The target was a bacterial HIT domain-containing protein.

Target sequence: MSDCLFCKFVAREIVPDVVAESEHSLAFRDINPQAPTHVLVVPKRHVENAGELAKASAEELADLVLLARAAARQDGLVDGYRLVFNTGAQAGQTVFHAHLHVLGGRTMEWPPG

Starting antibody Fv, with VH and VL each numbered sequentially: VH: QVQLVQSGAEVKKPGASVKVSCKASGYTFTDYNINWMRQAPGQGLEWMGWINPKNGDSTYADKFQGRVTFTLDTSISTAYMELSRLRSDDTAVYYCARTRKIGKKKDKEKWGQGTLVTVSS VL: DVVMTQSPLSLPVTLGQPASISCRSSQSLLLDNRYNLLHWYLQKPGQSPQLLIYLASYRAWGVPDRFSGSGSGTDFTLKISRVEAEDVGVYYCMQALQTPYTFGQGTKLEIK

All structures and binding effects described here came from computation rather than experiment.

## Variant 1: VH 50 and 100

VH W50→S + R100→E was predicted to diminish affinity. VH W50, in CDR-H2, had rested against target E13, whereas serine made no lasting contact. VH 100 only grazed target V15 with either side chain, but the salt bridge from VH K104 to target D17 disappeared. Either the missing aromatic surface or the charge reversal in CDR-H3 could have been responsible.

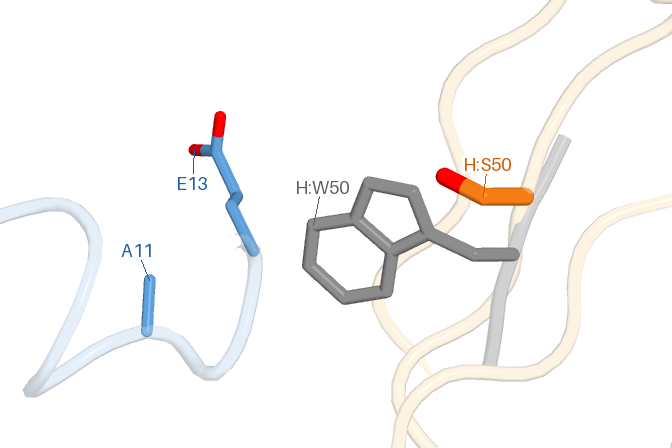
VH W50→S, with the old side chain in gray, the new one in orange, and target A11 and E13 in blue. Dashes in these pictures mark polar contacts in a single prediction; the discussion ignores those that don't recur across predictions.

## Variant 2: VH 103 and VL 97

Against the working design, VH G103→R + VL L97→G lost on predicted affinity. The arginine added packing against target D17, R29 and I31 and a hydrogen bond to the D30 backbone, although VH K104 stopped packing against D17. VL 97 kept its backbone hydrogen bond to target K8. The contacts did not readily explain the decline.

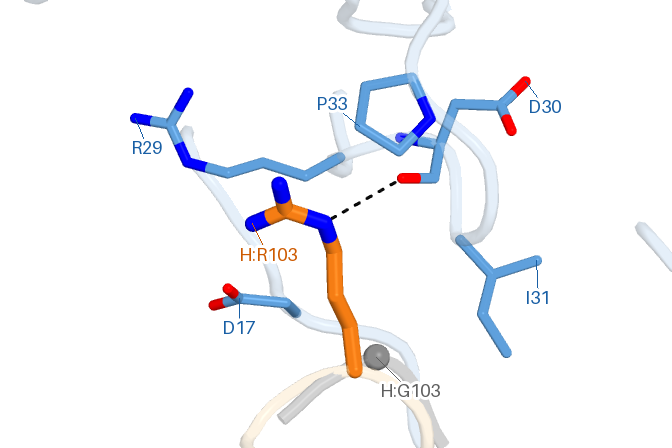
VH G103→R beside target D17, R29, D30 and I31.

## Variant 3: VL 32 and 37

VL D32→K + L37→K sent computed affinity sharply down. In CDR-L1, D32 had hydrogen-bonded to the backbone of target L5 and touched V95, while VL L37 had lain against target K8 and I14. The variant could not be placed reliably on the target. Added positive charge near target K8 was one plausible cause.

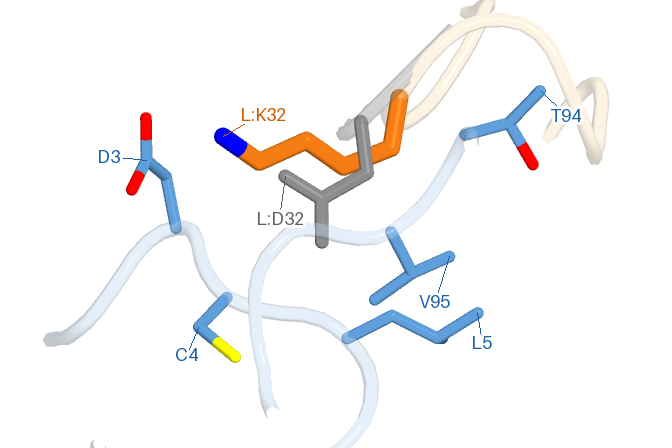
VL D32→K near target C4, L5 and V95.

## Variant 4: VL 31

For VL L31→R, the prediction was much weaker binding. The leucine had nestled among target D3, L5 and K8, and with arginine no dependable binding mode emerged. This lone swap suggested that the site suited a compact hydrophobic side chain better than a long cation, despite the nearby acid.

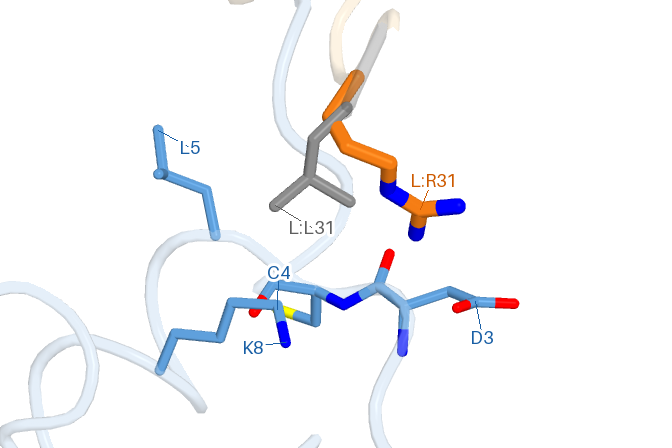
VL L31→R, laid onto the earlier design's pose, with target D3, L5 and K8.

## Variant 5: VH 104 and VL 34

Bearing VH K104→R + VL R34→T, the binder was expected to bind about as strongly as before. Arginine at VH 104 preserved the packing and salt bridge with target D17. Threonine at VL 34 still met target L5 but gave up the hydrogen bond to T94, which appeared dispensable in this combination. Neither swap was kept.

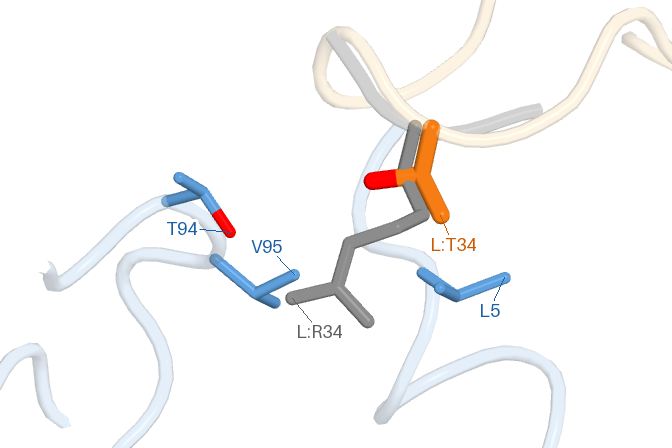
VL R34→T with target L5, T94 and V95.

## Variant 6: VH 54, 99 and 101, VL 32

VH K54→Q + VH T99→I + VH K101→L + VL D32→Y seemed to diminish modelled affinity greatly. VH K54 had formed a salt bridge with target E21, VH K101 had lain along target V15 and P16, and VH T99 had only brushed V15. Tyrosine also brought a bulky ring to the site beside target L5. With no trustworthy complex to inspect, the loss could not be assigned to one swap.

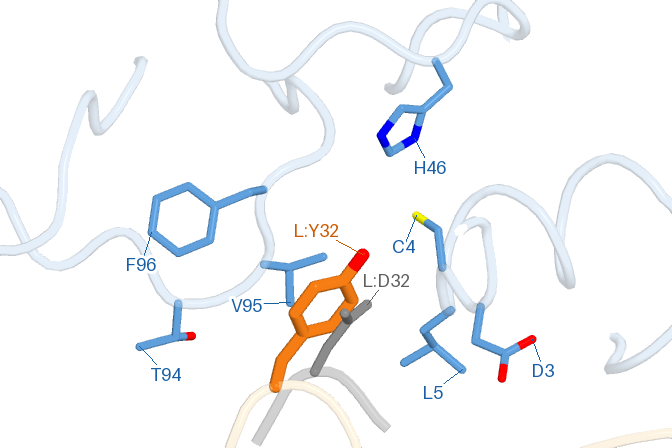
VL D32→Y among target L5, H46, V95 and F96.

## Variant 7: VL 101

VL Y101→R fell behind the working design in predicted affinity. The CDR-L3 tyrosine had hydrogen-bonded to target E13. Arginine might have paired with that acid, but it bonded to the backbone instead, and VH K104 lost its salt bridge to target D17. Opposite charge alone was apparently no substitute for the tyrosine's fit.

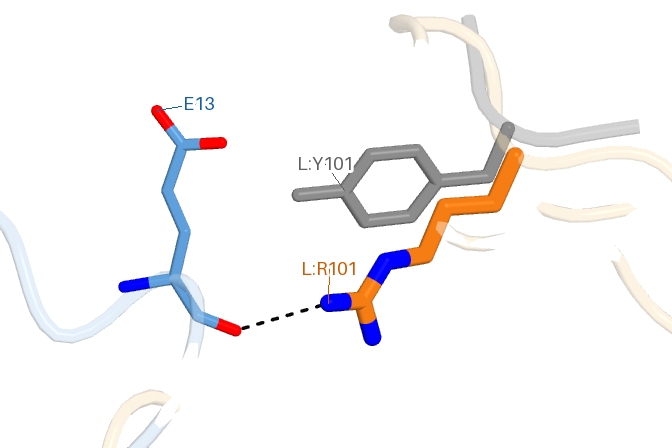
VL Y101→R beside target E13.

## Variant 8: VH 52

With VH N52→Y, computed affinity went up. Asparagine had scarcely reached target A11 and R12, whereas tyrosine both lay against R12 and hydrogen-bonded to it. VH W50 also gained contact with R12, and VH N33 shifted toward target E13 and V15, though VH Y32 and I102 lost touch with target V15 and F9, respectively. The ring probably offered the arginine a broad surface to rest on. This variant became the working design.

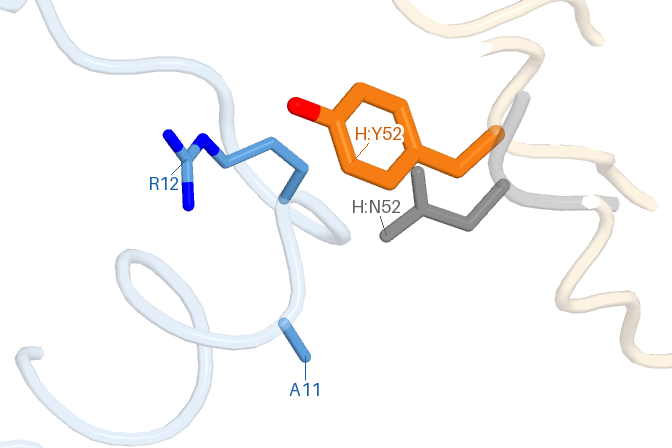
VH N52→Y with target A11 and R12.

## Variant 9: VH 52 and 102, VL 35 and 99

The prediction for VH Y52→F + VH I102→P + VL Y35→F + VL T99→L was a steep fall in binding, and the bound geometry was uncertain. The backbone of VH I102 had paired with those of target V15 and D17, an arrangement that proline, lacking an amide hydrogen, would probably disrupt. However, VH 52 also lost its hydroxyl beside target R12, and the VL swaps altered residues near target L5, I31 and E13, so proline could not be singled out.

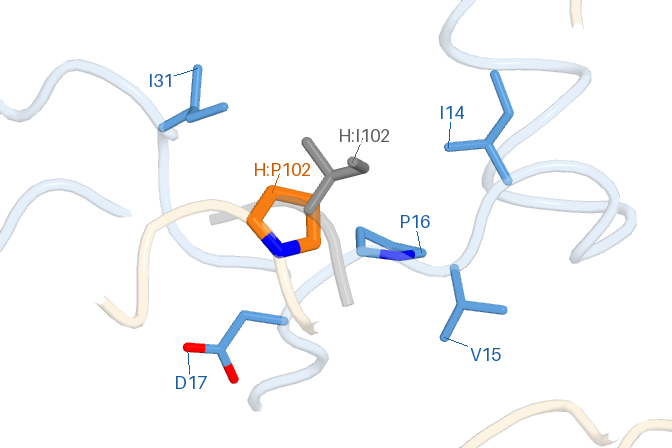
VH I102→P alongside target I14, V15, D17 and I31.

## Variant 10: VH 33 and 101, VL 54 and 97

Carrying VH N33→D + VH K101→R + VL Y54→W + VL L97→F, the binder was predicted to bind far less strongly. VH N33 had hydrogen-bonded to the backbone of target R12 and E13, VH K101 had contacted target P16 and D17, and the VL L97 backbone had bonded to target K8. Framework residue VL Y54 had made no consistent contact. Aspartate's lack of a side-chain hydrogen-bond donor may have mattered, but no reliable structure was available to check this.

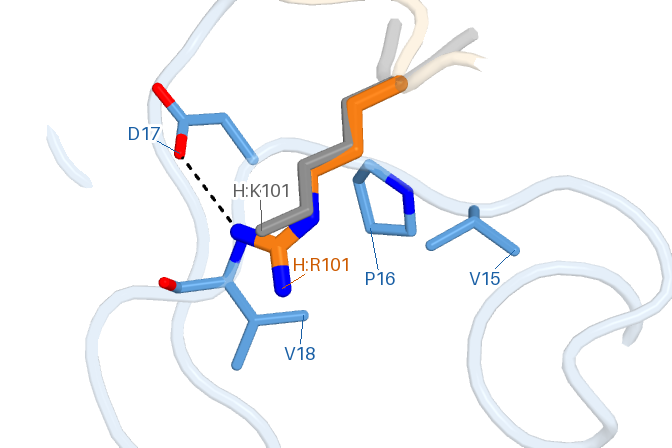
VH K101→R near target V15, P16 and D17.

## Variant 11: VL 32 and 58

VL D32→L + Y58→F appeared to cut predicted affinity severely and left the binder's placement unresolved. VL D32 had hydrogen-bonded to the target L5 backbone, and VL Y58 to target N32 while leaning on I31. Both replacements lacked the polar groups for those bonds, suggesting that hydrophobic contact was insufficient at one or both sites.

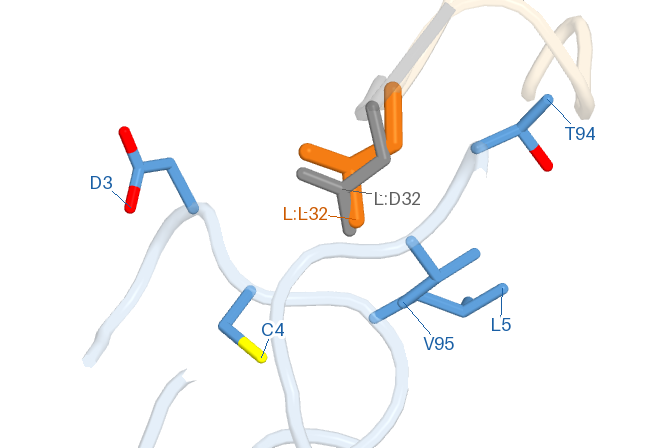
VL D32→L with target C4, L5 and V95.

## Variant 12: VH 102

Compared with the working design, VH I102→Y lost on modelled affinity. Tyrosine retained the packing against target I14 and I31 and the backbone pairing with V15 and D17. Farther away, VH Y52 lost its hydrogen bond to target R12, and VH K54 its salt bridge to target E21. The larger ring may have shifted how the binder sat.

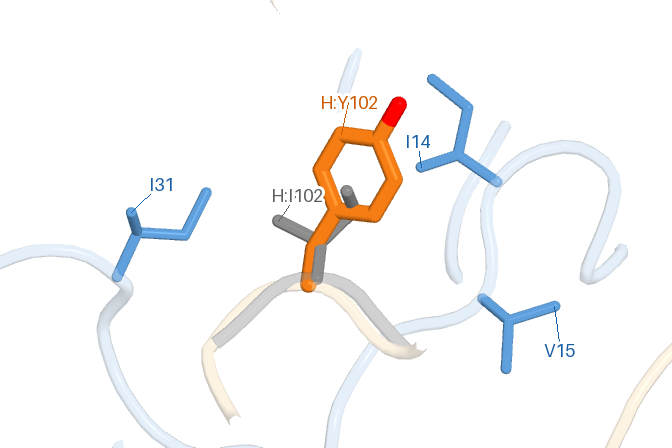
VH I102→Y beside target I14, V15 and I31.

## Variant 13: VH 33 and VL 58

Computed affinity dropped steeply with VH N33→V + VL Y58→N. Valine touched target R12 and V15 but could not reproduce asparagine's hydrogen bonds to the target backbone, and the shorter side chain at VL 58 no longer held target I31 or N32. VH W50, VH I102 and VL Y101 also lost some packing. Either swap could have contributed.

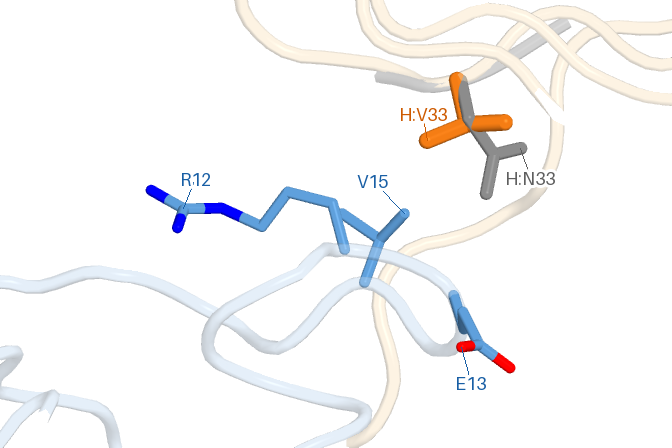
VH N33→V with target R12, E13 and V15.

## Variant 14: VH 33 and 55

For VH N33→T + N55→R, predicted binding was up. Threonine, similar to valine in shape but bearing a hydroxyl, kept the hydrogen bond to the target R12 backbone while giving up contact with E13 and V15. VH 55, previously disengaged, now hydrogen-bonded to the backbone of target V10 and A11. This reach may have outweighed the like charge near target R12 and the loss of VH Y52's hydrogen bond, although neither swap was tested alone. Both were carried forward.

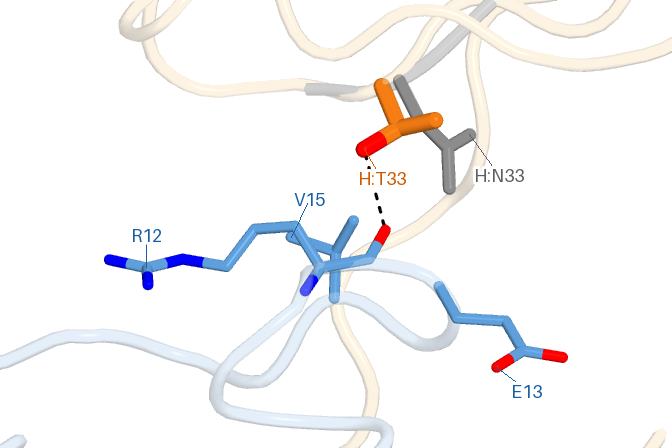
VH N33→T beside target R12, E13 and V15.

## Variant 15: VL 32

Bearing VL D32→Q, the binder had roughly unchanged predicted binding strength. Glutamine maintained the hydrogen bond to the target L5 backbone and the contact with V95, and also reached C4. A negative charge therefore seemed unnecessary here, at least when the hydrogen bond survived. The working design retained aspartate.

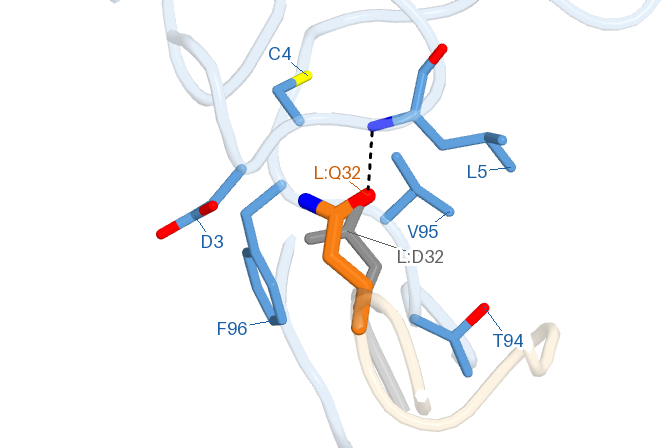
VL D32→Q among target C4, L5 and V95.

## Variant 16: VH 33

VH T33→M was predicted to diminish affinity greatly. Methionine pressed against target R12 instead of hydrogen-bonding to its backbone, and VL Y101 lost both its packing and its hydrogen bond with target E13. VH Y52 regained its bond to R12, evidently without compensating. The result suggested that VH 33 needed a small polar side chain.

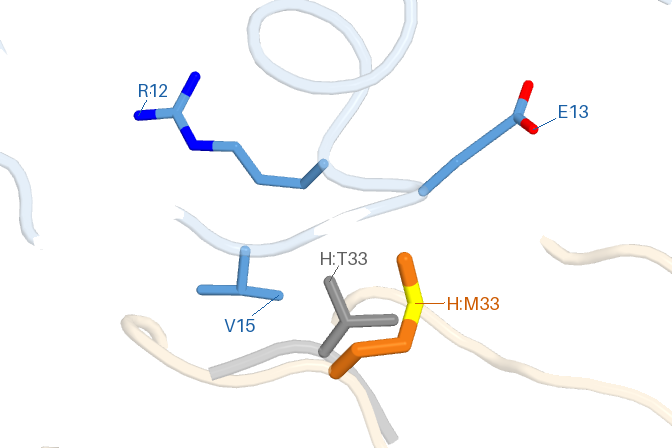
VH T33→M near target R12, E13 and V15.

## Variant 17: VH 100, VL 31, 32 and 55

Against the working design, VH R100→A + VL L31→I + VL D32→Q + VL L55→F won on predicted affinity. VL F55 reached target I31, which the leucine had not engaged. VL I31 preserved the contacts with target D3, L5 and K8, VL Q32 again added target C4, and VH 100 remained peripheral. VH I102 regained target F9 but lost its backbone bond to D17. The new aromatic contact was a plausible source of the gain, since glutamine alone had been neutral, but its effect was not isolated. All four swaps were kept.

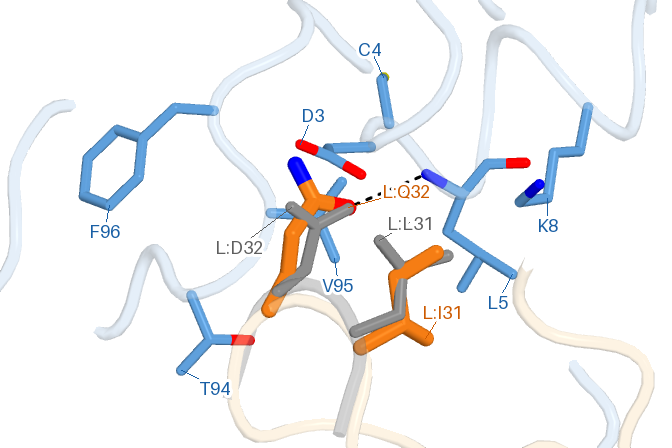
VL D32→Q + L31→I with target D3, C4, L5, K8 and V95.

## The resulting design and the target's preferences

Variant 17 was the best design overall, with a confidently modelled interface and far better predicted binding than the start. It carried VH N33→T + N52→Y + N55→R + R100→A and VL L31→I + D32→Q + L55→F.

Final sequence: VH: QVQLVQSGAEVKKPGASVKVSCKASGYTFTDYTINWMRQAPGQGLEWMGWIYPKRGDSTYADKFQGRVTFTLDTSISTAYMELSRLRSDDTAVYYCARTAKIGKKKDKEKWGQGTLVTVSS VL: DVVMTQSPLSLPVTLGQPASISCRSSQSLLIQNRYNLLHWYLQKPGQSPQLLIYFASYRAWGVPDRFSGSGSGTDFTLKISRVEAEDVGVYYCMQALQTPYTFGQGTKLEIK

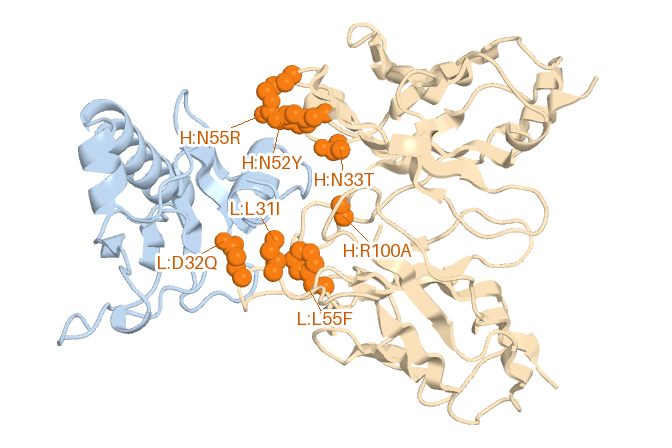
The final complex, with the target in pale blue, the binder in pale orange and side chains that differ from the start as orange spheres.

Around target A11 to E13, the predictions favored aromatic side chains at VH 50, VH 52 and VL 101, together with hydrogen bonds to the target backbone from a small polar residue at VH 33 and arginine at VH 55. In CDR-H3, they favored isoleucine at VH 102, fitting against target F9, I14 and I31 while its backbone paired with V15. Lysine at VH 101 lay along target V15 to D17, and either lysine or arginine appeared acceptable at VH 104.

On the VL side, the predictions favored a branched hydrophobic residue at VL 31, against target L5 and K8, and aspartate or glutamine at VL 32 to bond with the L5 backbone. The best design also kept VL L37 against target K8 and I14, and surrounded target I31 with aromatic rings at VL 35, 55 and 58.

The clearest things to avoid, each predicted to weaken binding on its own, were arginine at VL 31 or VL 101, methionine at VH 33 and tyrosine at VH 102. Proline at VH 102, aspartate or valine at VH 33, and lysine, leucine or tyrosine at VL 32 also looked unfavorable, although they were tried only alongside other swaps.